# Substitutions in a minibinder against a gammaproteobacterial helicase

The target was a helicase from Gammaproteobacteria, or possibly one domain of it: MKFRFLLWMLGLLMSRASRSNPAFQQQLAGKALTFQLQTFDGKVARHFVVSDQRITSRAGTVAEPAFAICFKDAAFGFATLQAKNKQLAFMKGIQDQDIQIKGNPGLVIWFQGLMKYLKPRKKKV

The starting design was a minibinder of 93 residues: SGLSVDEVEELQIILLVAFLRTYDGIEEVSDEEEKKEYKETKKLVKNPLKEFGLTTPESMIELLKFTIEFFKVIAPEDEKFQKFADKIYKKVQ

In silico complex, binder last:
């Protein structure tokens, strides 16, 4: 449940940022692709469709995503995406083979850059 | 807790409205804007209930408690939100 919820929440925040955050929108310019986050066995999975500077998402996998980030299990995926230093957590997970990247690794770097824009915005009072 | 499905769904909607307001950095909205936020957020809550197959108050309360815990970690500096989330948590205990 926890990892499924976190993936759904990630989809919600990306969709909202794609509509409301100009800096996030700039990162989507010129992109037309589907990517996915999943467990190794695929039992928990969500795919994300990037098109026209928007992101939508649905539960499950697709046949040929531009890239997939695969976590050894749901507990590990949940812990990694919550980490204070996500970049370090991803690097260590890849080194330890607890994370596997399928598809284009250059696009994974682009995805990691997107996550910086998903922090709560400062209050405008 | 004795809450109905509709009551737990309502708590999830108002929690998400409060969180998204914090996420966007908005402190105050008009009553008209709040009604729009509520309606849009109600649509968003339907998706996770459908995707997760949650049909009982008990299972929806579990999701709500987890959502509260998660949101409090993401927005640790927003005292107004923290207090609001705590009130909801107590209500479903």
């Amino acid at each position: 449940m926890k990892f499924r919820f976190l993936l759904w929440m990630l989809g919600l925040l990306m969709s909202r940022a794609s509509r409301s955050n100009p800096a996030f929108q700039q990162q989507l310019a010129g992109k037309a692709l589907t990517f996915q986050l999943q467990t190794f066995d695929g039992k928990v999975a969500r795919h994300f469709v990037v098109s026209d500077q928007r992101i939508t998402s649905r539960a499950g996998t697709v046949a040929e995503p531009a890239f997939a980030i695969c976590f050894k299990d749901a507990a590990f995926g949940f812990a990694t995406l919550q980490a204070k230093n996500k970049q370090l957590a991803f690097m260590k997970g890849i080194q330890d083979q607890d994370i596997q990247i399928k598809g284009n690794p250059g696009l994974v770097i682009w995805f990691q850059g997107l996550m910086k824009y998903l922090k709560p915005r400062k209050k405008k009072v | 807790s004795g809450l109905s499905v509709d009551e737990v769904e309502e708590l999830q909607i108002i929690l998400l409205v409060a969180f998204l307001r914090t996420y966007d950095g908005i402190e105050e909205v008009s009553d008209e804007e709040e009604k729009k936020e509520y309606k849009e957020t109600k649509k968003l809550v339907k998706n996770p209930l459908k995707e997760f197959g949650l049909t009982t108050p008990e299972s929806m309360i579990e999701l709500l408690k987890f959502t509260i815990e998660f949101f409090k970690v993401i927005a640790p500096e927003d005292e107004k939100f923290q207090k609001f989330a705590d009130k909801i948590y107590k209500k479903v205990q």

All structures and binding outcomes described here were computed, and none was measured in an experiment.

The binder lay against the target's N-terminal helix and a basic loop near its C-terminus. On binder helix 1, Leu16 met target Leu12, Leu20 and Asp24 engaged target Arg16, and Tyr23 reached from target Leu13 to the loop. On helix 2, Pro48 rested against target Trp8, and Phe52 against target Arg4 and Phe5. Helix 3 gathered Leu63, Phe66, Thr67 and Phe70 around that same Phe5. Each mutant was compared with the baseline, meaning the best design up to that point.

1. The p.Gly25Gln mutant was expected to be a far weaker binder. Gly25, in a binder loop, had only brushed target residues Arg121 to Lys124, and with glutamine there the binder could not be placed reliably. The loop may have needed a compact residue, or a backbone shape that glutamine adopts less readily.

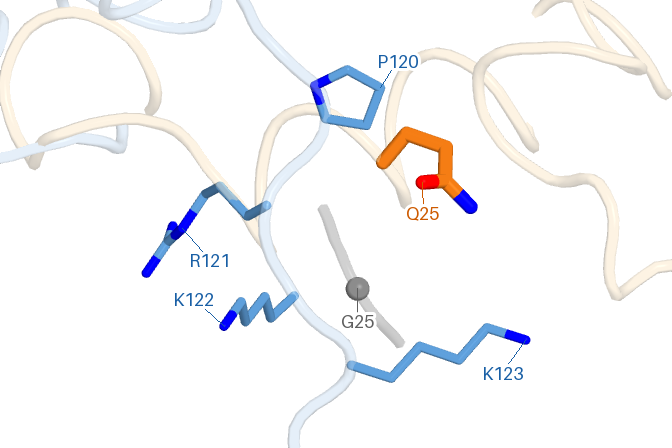
The p.Gly25Gln mutant is overlaid on the baseline pose near target Pro120, Arg121, Lys122 and Lys123, with the old residue gray, the new orange and the target blue. Only one of the repeated predictions is pictured each time, with dashes for its possible hydrogen bonds; only those that persist from model to model count as bonds in the text.

2. Substitution p.Leu20Gln was predicted to be severely deleterious. The helix 1 leucine had lain against target Arg16, whereas the mutant found no dependable binding position. Arginine has a hydrocarbon stem beneath its charged tip, which leucine probably covered better than a polar amide could.

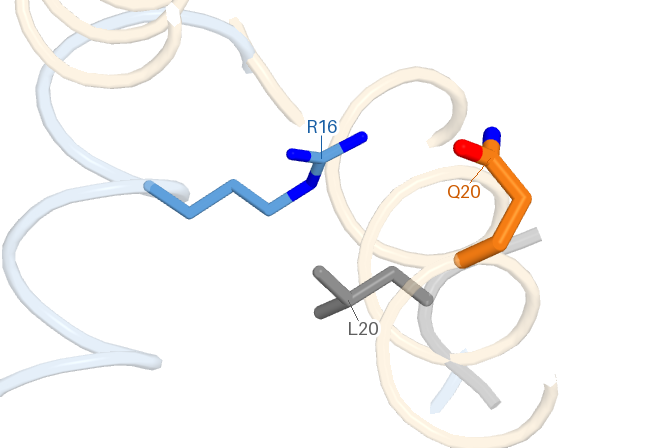
The p.Leu20Gln mutant is overlaid on the baseline pose beside target Arg16.

3. With p.Thr67Leu, the design underperformed in silico. Both residues touched target Phe5 from helix 3. Binder Phe19 gained contact with target Met9, and binder Val45 with target Trp8 and Leu12, but binder Ile74 left target Pro120. Leucine's forked end may have fitted awkwardly, although the contacts did not settle the cause.

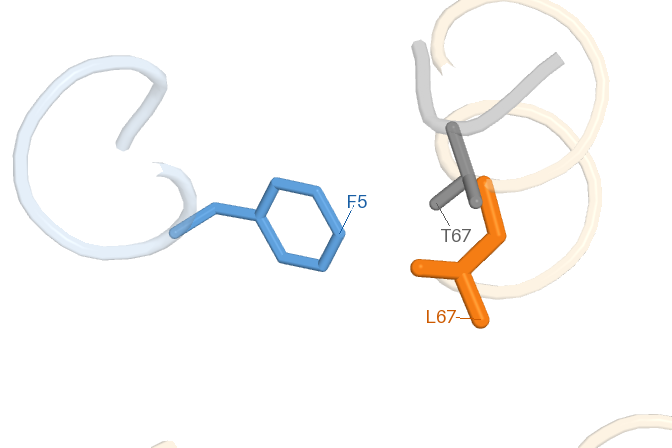
Substitution p.Thr67Leu is shown with target Phe5.

4. Substitution p.Thr22Glu was predicted to be neutral and was not kept. The helix 1 threonine had grazed target Pro120 and Arg121. Glutamate formed a salt bridge with target Lys123, but binder Asp78 lost its own bridge to that lysine, and binder Ile74 parted from target Pro120. One ion pair apparently just replaced another.

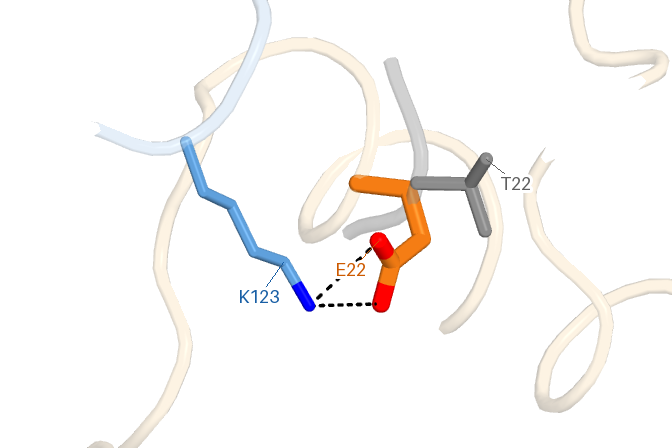
Substitution p.Thr22Glu is shown with target Lys123.

5. The p.Thr67Met mutant was a better predicted binder and became the baseline. Methionine kept the contact with target Phe5, while binder Phe19, Phe70 and Phe71 newly reached target Met9, Phe78 and Phe5, respectively. Its flexible, unbranched chain perhaps let the surrounding rings settle in a way that leucine had not.

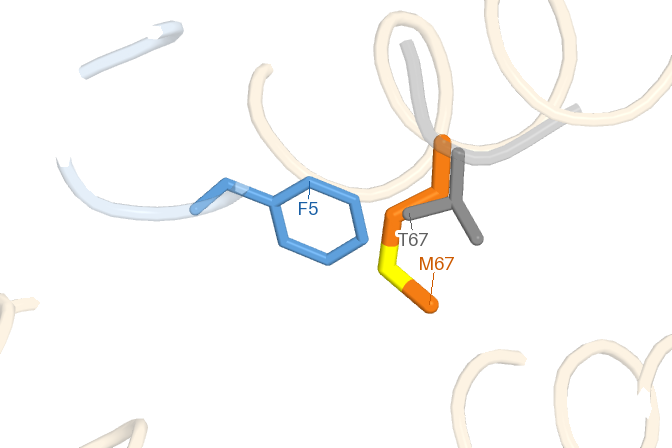
Substitution p.Thr67Met appears beside target Phe5.

6. Substitution p.Leu16Arg was predicted to be very harmful. In the baseline, this helix 1 leucine nestled against target Met9 and Leu12, but the mutant gave no credible complex. A charged group on that nonpolar patch would probably have shed its water without finding a compensating partner.

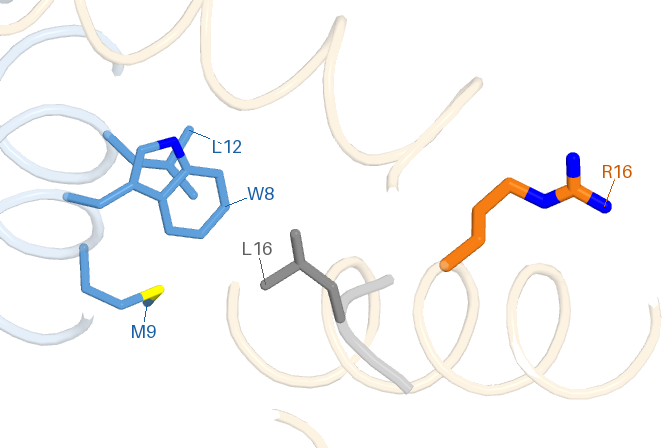
The p.Leu16Arg mutant is overlaid on the baseline pose near target Trp8, Met9 and Leu12.

7. The p.Ala75Leu mutant outperformed the baseline in silico, and Leu75 was carried forward with Met67. Alanine, in the loop after helix 3, had made no lasting contact with the target. The longer leucine reached target Pro120, whose ring offers a nonpolar surface within the basic loop. That gain seemingly outweighed a lost contact between binder Glu51 and target Ala59.

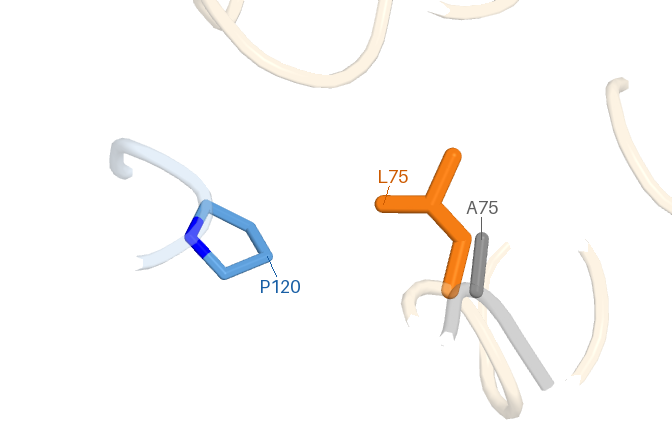
Substitution p.Ala75Leu is shown with target Pro120.

8. Substitution p.Phe70Asn gave a much poorer predicted binder. From helix 3, the phenyl ring had spanned target Phe5, Leu6, Phe78 and Gln82, and with asparagine the binder's placement became uncertain. A small amide presumably could neither fill this largely hydrophobic site nor satisfy its hydrogen bonds there.

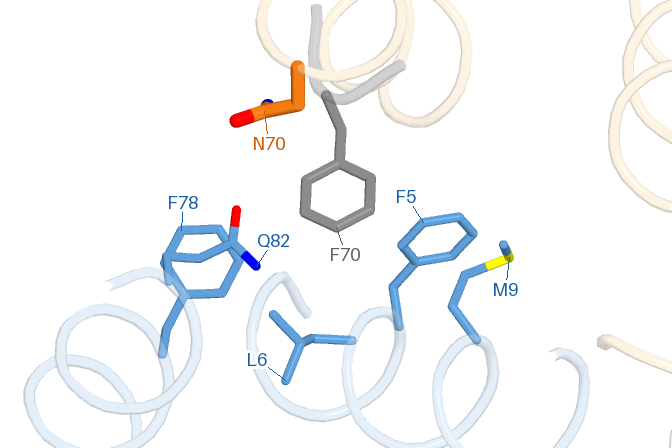
The p.Phe70Asn mutant is overlaid on the baseline pose among target Phe5, Leu6, Met9, Phe78 and Gln82.

9. The p.Tyr23Glu mutant underperformed by a wide margin in silico. Tyrosine had pressed against target Leu13, Lys119 and Pro120 and hydrogen-bonded to the target backbone at Leu118 and Lys119, while its own backbone paired with that of target Arg121. Glutamate merely skimmed Leu118 and Lys119. The binder shifted, and its Gly25, Glu27 and Leu75 lost their contacts with the target loop. Complementary charge was evidently no replacement for the ring and its hydroxyl.

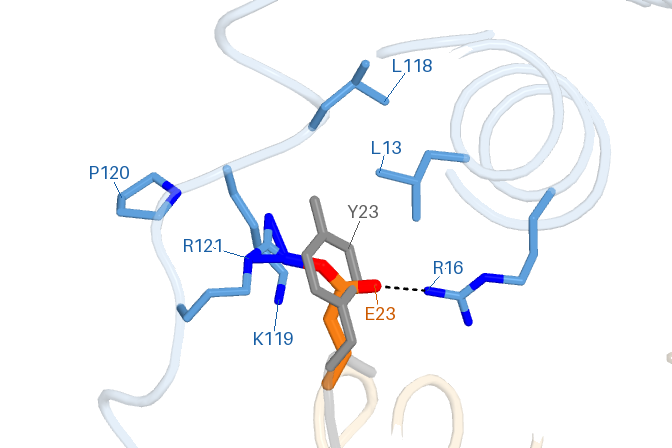
Substitution p.Tyr23Glu is shown with target Leu13, Arg16 and Leu118 to Arg121.

10. Substitution p.Leu20Pro was predicted to be strongly deleterious. Leucine had covered target Leu12 and Arg16, and no trustworthy arrangement emerged with proline. Proline has less reach and lacks the backbone amide hydrogen that a helix uses, so it may also have distorted helix 1.

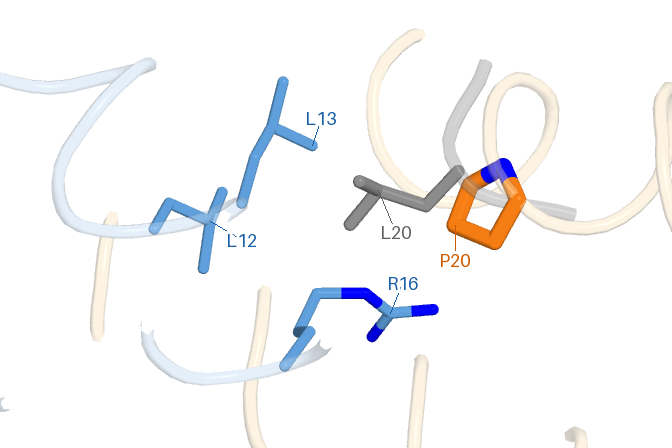
The p.Leu20Pro mutant is overlaid on the baseline pose near target Leu12, Leu13 and Arg16.

11. A far weaker binder was expected from p.Gly25Trp. In this baseline, the glycine shared a main-chain hydrogen bond with target Lys124, while the mutant had no well-defined position on the target. As with glutamine, a large side chain probably crowded or reshaped the binder loop.

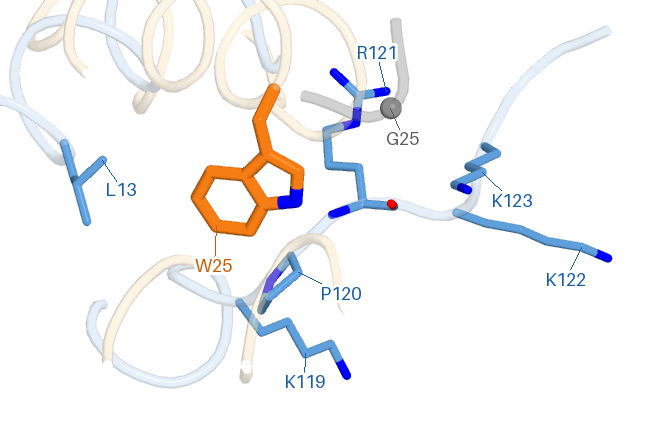
The p.Gly25Trp mutant is overlaid on the baseline pose near target Leu13 and Lys119 to Lys123.

12. Substitution p.Phe19Tyr was predicted to be harmful. Either ring met target Met9 from helix 1. Binder Leu16 gained contact with target Met9 and Leu12, and binder Tyr23 with target Leu118, while binder Leu63 left target Phe5. These changes offered no clear explanation, though burying the added hydroxyl may have been costly.

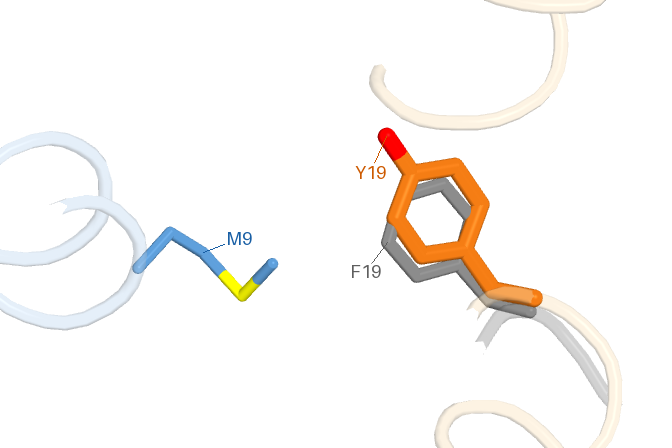
Substitution p.Phe19Tyr appears beside target Met9.

13. The p.Pro48Leu mutant was expected to be a stronger binder, and Leu48 joined Met67 and Leu75 in the baseline. Proline had touched only target Trp8, whereas leucine also reached target Phe5. Binder Leu44 now leaned on Trp8 and binder Asn47 hydrogen-bonded to it, although binder Gly25 and Leu63 lost their links to target Lys124 and Phe5. Wider coverage of the rings and a more regular helix 2 could both have contributed.

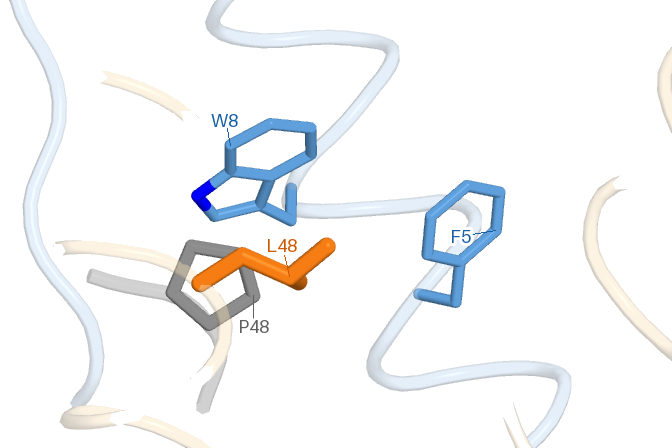
Substitution p.Pro48Leu is shown with target Phe5 and Trp8.

14. Substitution p.Leu11Glu was predicted to be highly deleterious. This helix 1 leucine had no persistent target contact, yet the mutant could not be docked with confidence. The interface did not explain the result, but a charge here may have disrupted the binder's own hydrophobic core.

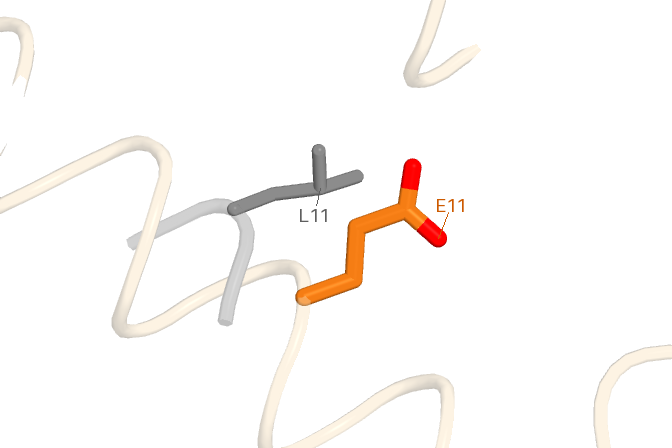
The p.Leu11Glu mutant is overlaid on the baseline pose, with no target residue near enough to draw.

15. With p.Leu48Thr, the design was a poorer predicted binder. Threonine touched target Trp8 and hydrogen-bonded to it, but fell short of target Phe5, and binder Leu44 and Asn47 both lost Trp8. Contacts gained by binder Glu51, Phe52 and Leu63 did not compensate, suggesting that the site preferred a larger nonpolar residue spanning both rings.

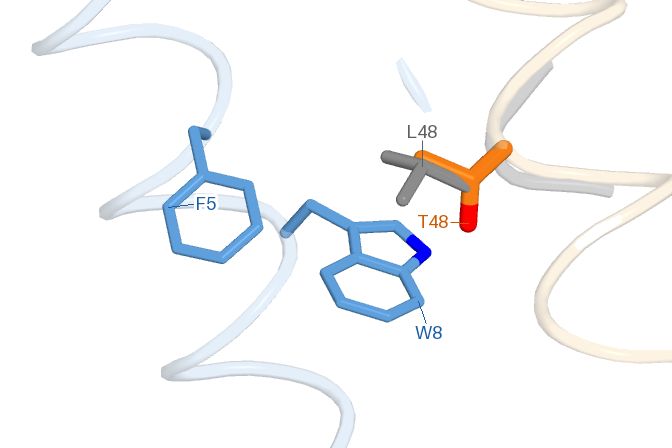
Substitution p.Leu48Thr appears beside target Phe5 and Trp8.

16. The p.Phe70Gly mutant underperformed in silico. Phenylalanine had contacted target Phe5, Leu6, Met9, Phe78 and Gln82, and glycine kept none of these. The penalty was smaller than with asparagine, perhaps because a gap cost less than a buried amide, or because the baseline now included Leu48.

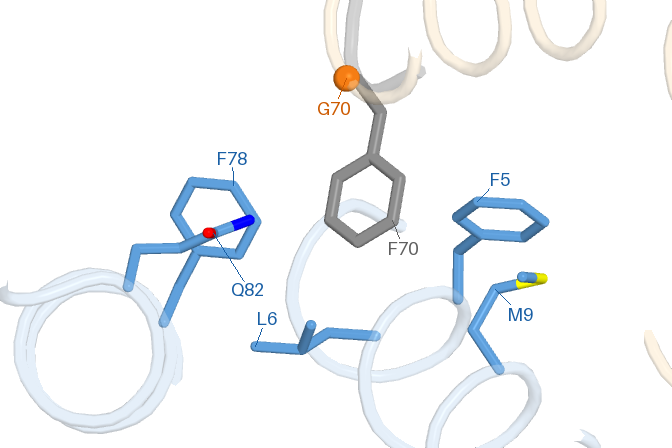
Substitution p.Phe70Gly is shown among target Phe5, Leu6, Met9, Phe78 and Gln82.

17. Substitution p.Gly25Asn was predicted to be harmless, but brought no advantage and was not kept. Where glycine had lightly touched target Arg121 and Lys122, asparagine lay against target Arg121 and Lys123 and hydrogen-bonded to the Lys122 backbone. Asparagine is smaller than glutamine or tryptophan and more readily takes glycine-like backbone angles, which may explain why it was tolerated.

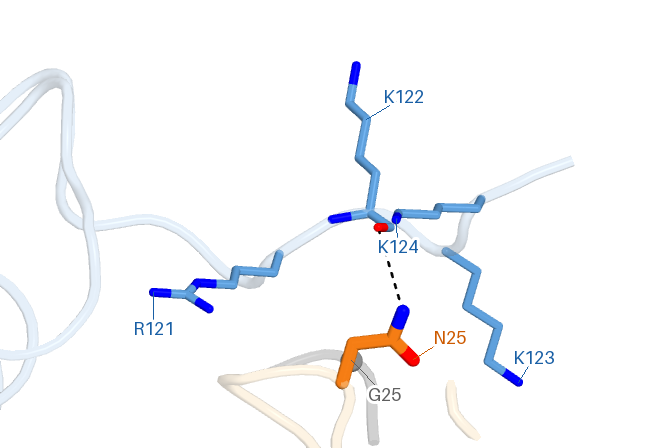
Substitution p.Gly25Asn is shown with target Arg121 to Lys124.

18. The p.Phe52Met mutant performed about as well as the baseline in silico, and Phe52 stayed. From helix 2, methionine retained target Met1 and Phe5 but lost target Arg4. Binder Glu51 and Leu63 gained target Ala59 and Phe5, respectively, while binder Phe70 lost target Met9. Nonpolar bulk seemed to matter more here than aromaticity.

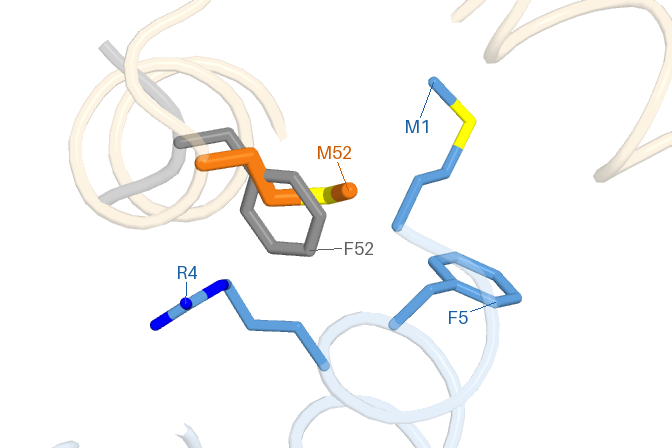
Substitution p.Phe52Met appears beside target Met1, Arg4 and Phe5.

19. Substitution p.Tyr23Val was expected to give a weaker binder. Valine preserved the main-chain hydrogen bond with target Arg121, but gave up tyrosine's packing against target Leu13, Lys119 and Pro120 and its other hydrogen bonds to the loop. It was probably too short to bridge the site. The setback was milder than glutamate's on an earlier baseline, possibly because valine brought no charge to a nonpolar surface.

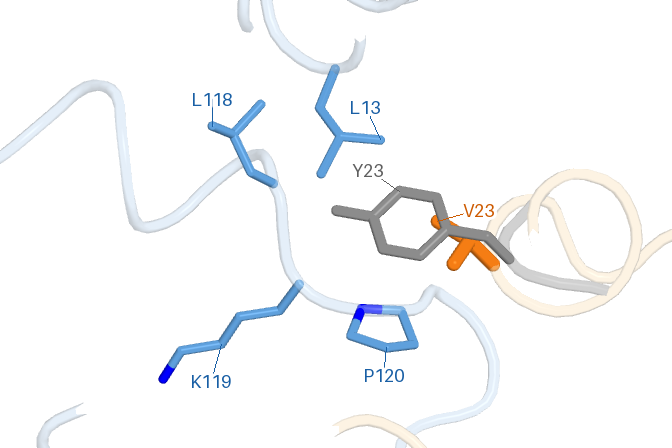
Substitution p.Tyr23Val is shown with target Leu13, Leu118, Lys119 and Pro120.

The best design overall was mutant 13, which combined p.Pro48Leu, p.Thr67Met and p.Ala75Leu. It was a far better predicted binder than the starting design, and its interface was modelled with confidence.

Its sequence was: SGLSVDEVEELQIILLVAFLRTYDGIEEVSDEEEKKEYKETKKLVKNLLKEFGLTTPESMIELLKFMIEFFKVILPEDEKFQKFADKIYKKVQ

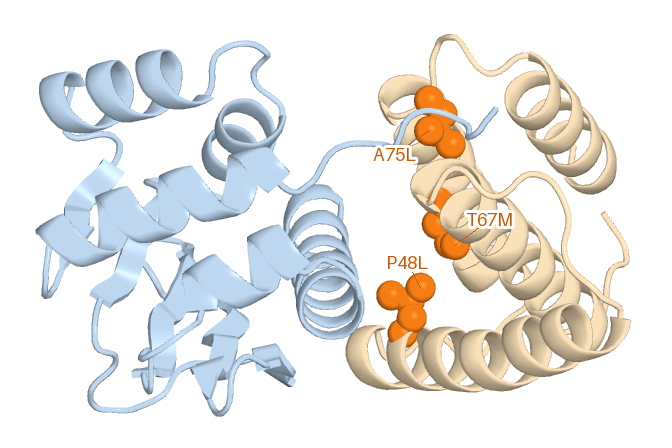
The whole final complex is shown with the target pale blue, the binder pale orange and the side chains that differ from the start as orange spheres.

The predictions favored a binder that covered the nonpolar face of the target's N-terminal helix while holding its C-terminal loop. Around target Phe5 and Trp8, they preferred phenylalanine at binder position 70, flexible methionine at 67 and leucine at 48, with either phenylalanine or methionine at 52. Farther along, binder Leu16, Phe19 and Leu20 suited target Met9, Leu12 and the stem of Arg16, although Leu16 was not a steady contact in the final model. At the loop, binder Tyr23 supplied both packing and hydrogen bonds, and Leu75 added cover for target Pro120. Salt bridges from binder Asp24 and Glu51 to target Arg16 and Arg46 accompanied this packing, but their worth went untested.

The predictions disfavored charged or more polar replacements at binder positions 11, 16, 19, 20, 48 and 70, loss of the ring at 23 or 70, proline at 20 and leucine at 67. Position 25 accepted glycine or asparagine, but not the larger residues tried. Extra contacts alone did not ensure a better prediction: each retained substitution placed a larger nonpolar side chain, apparently of suitable shape, against a ring on the target.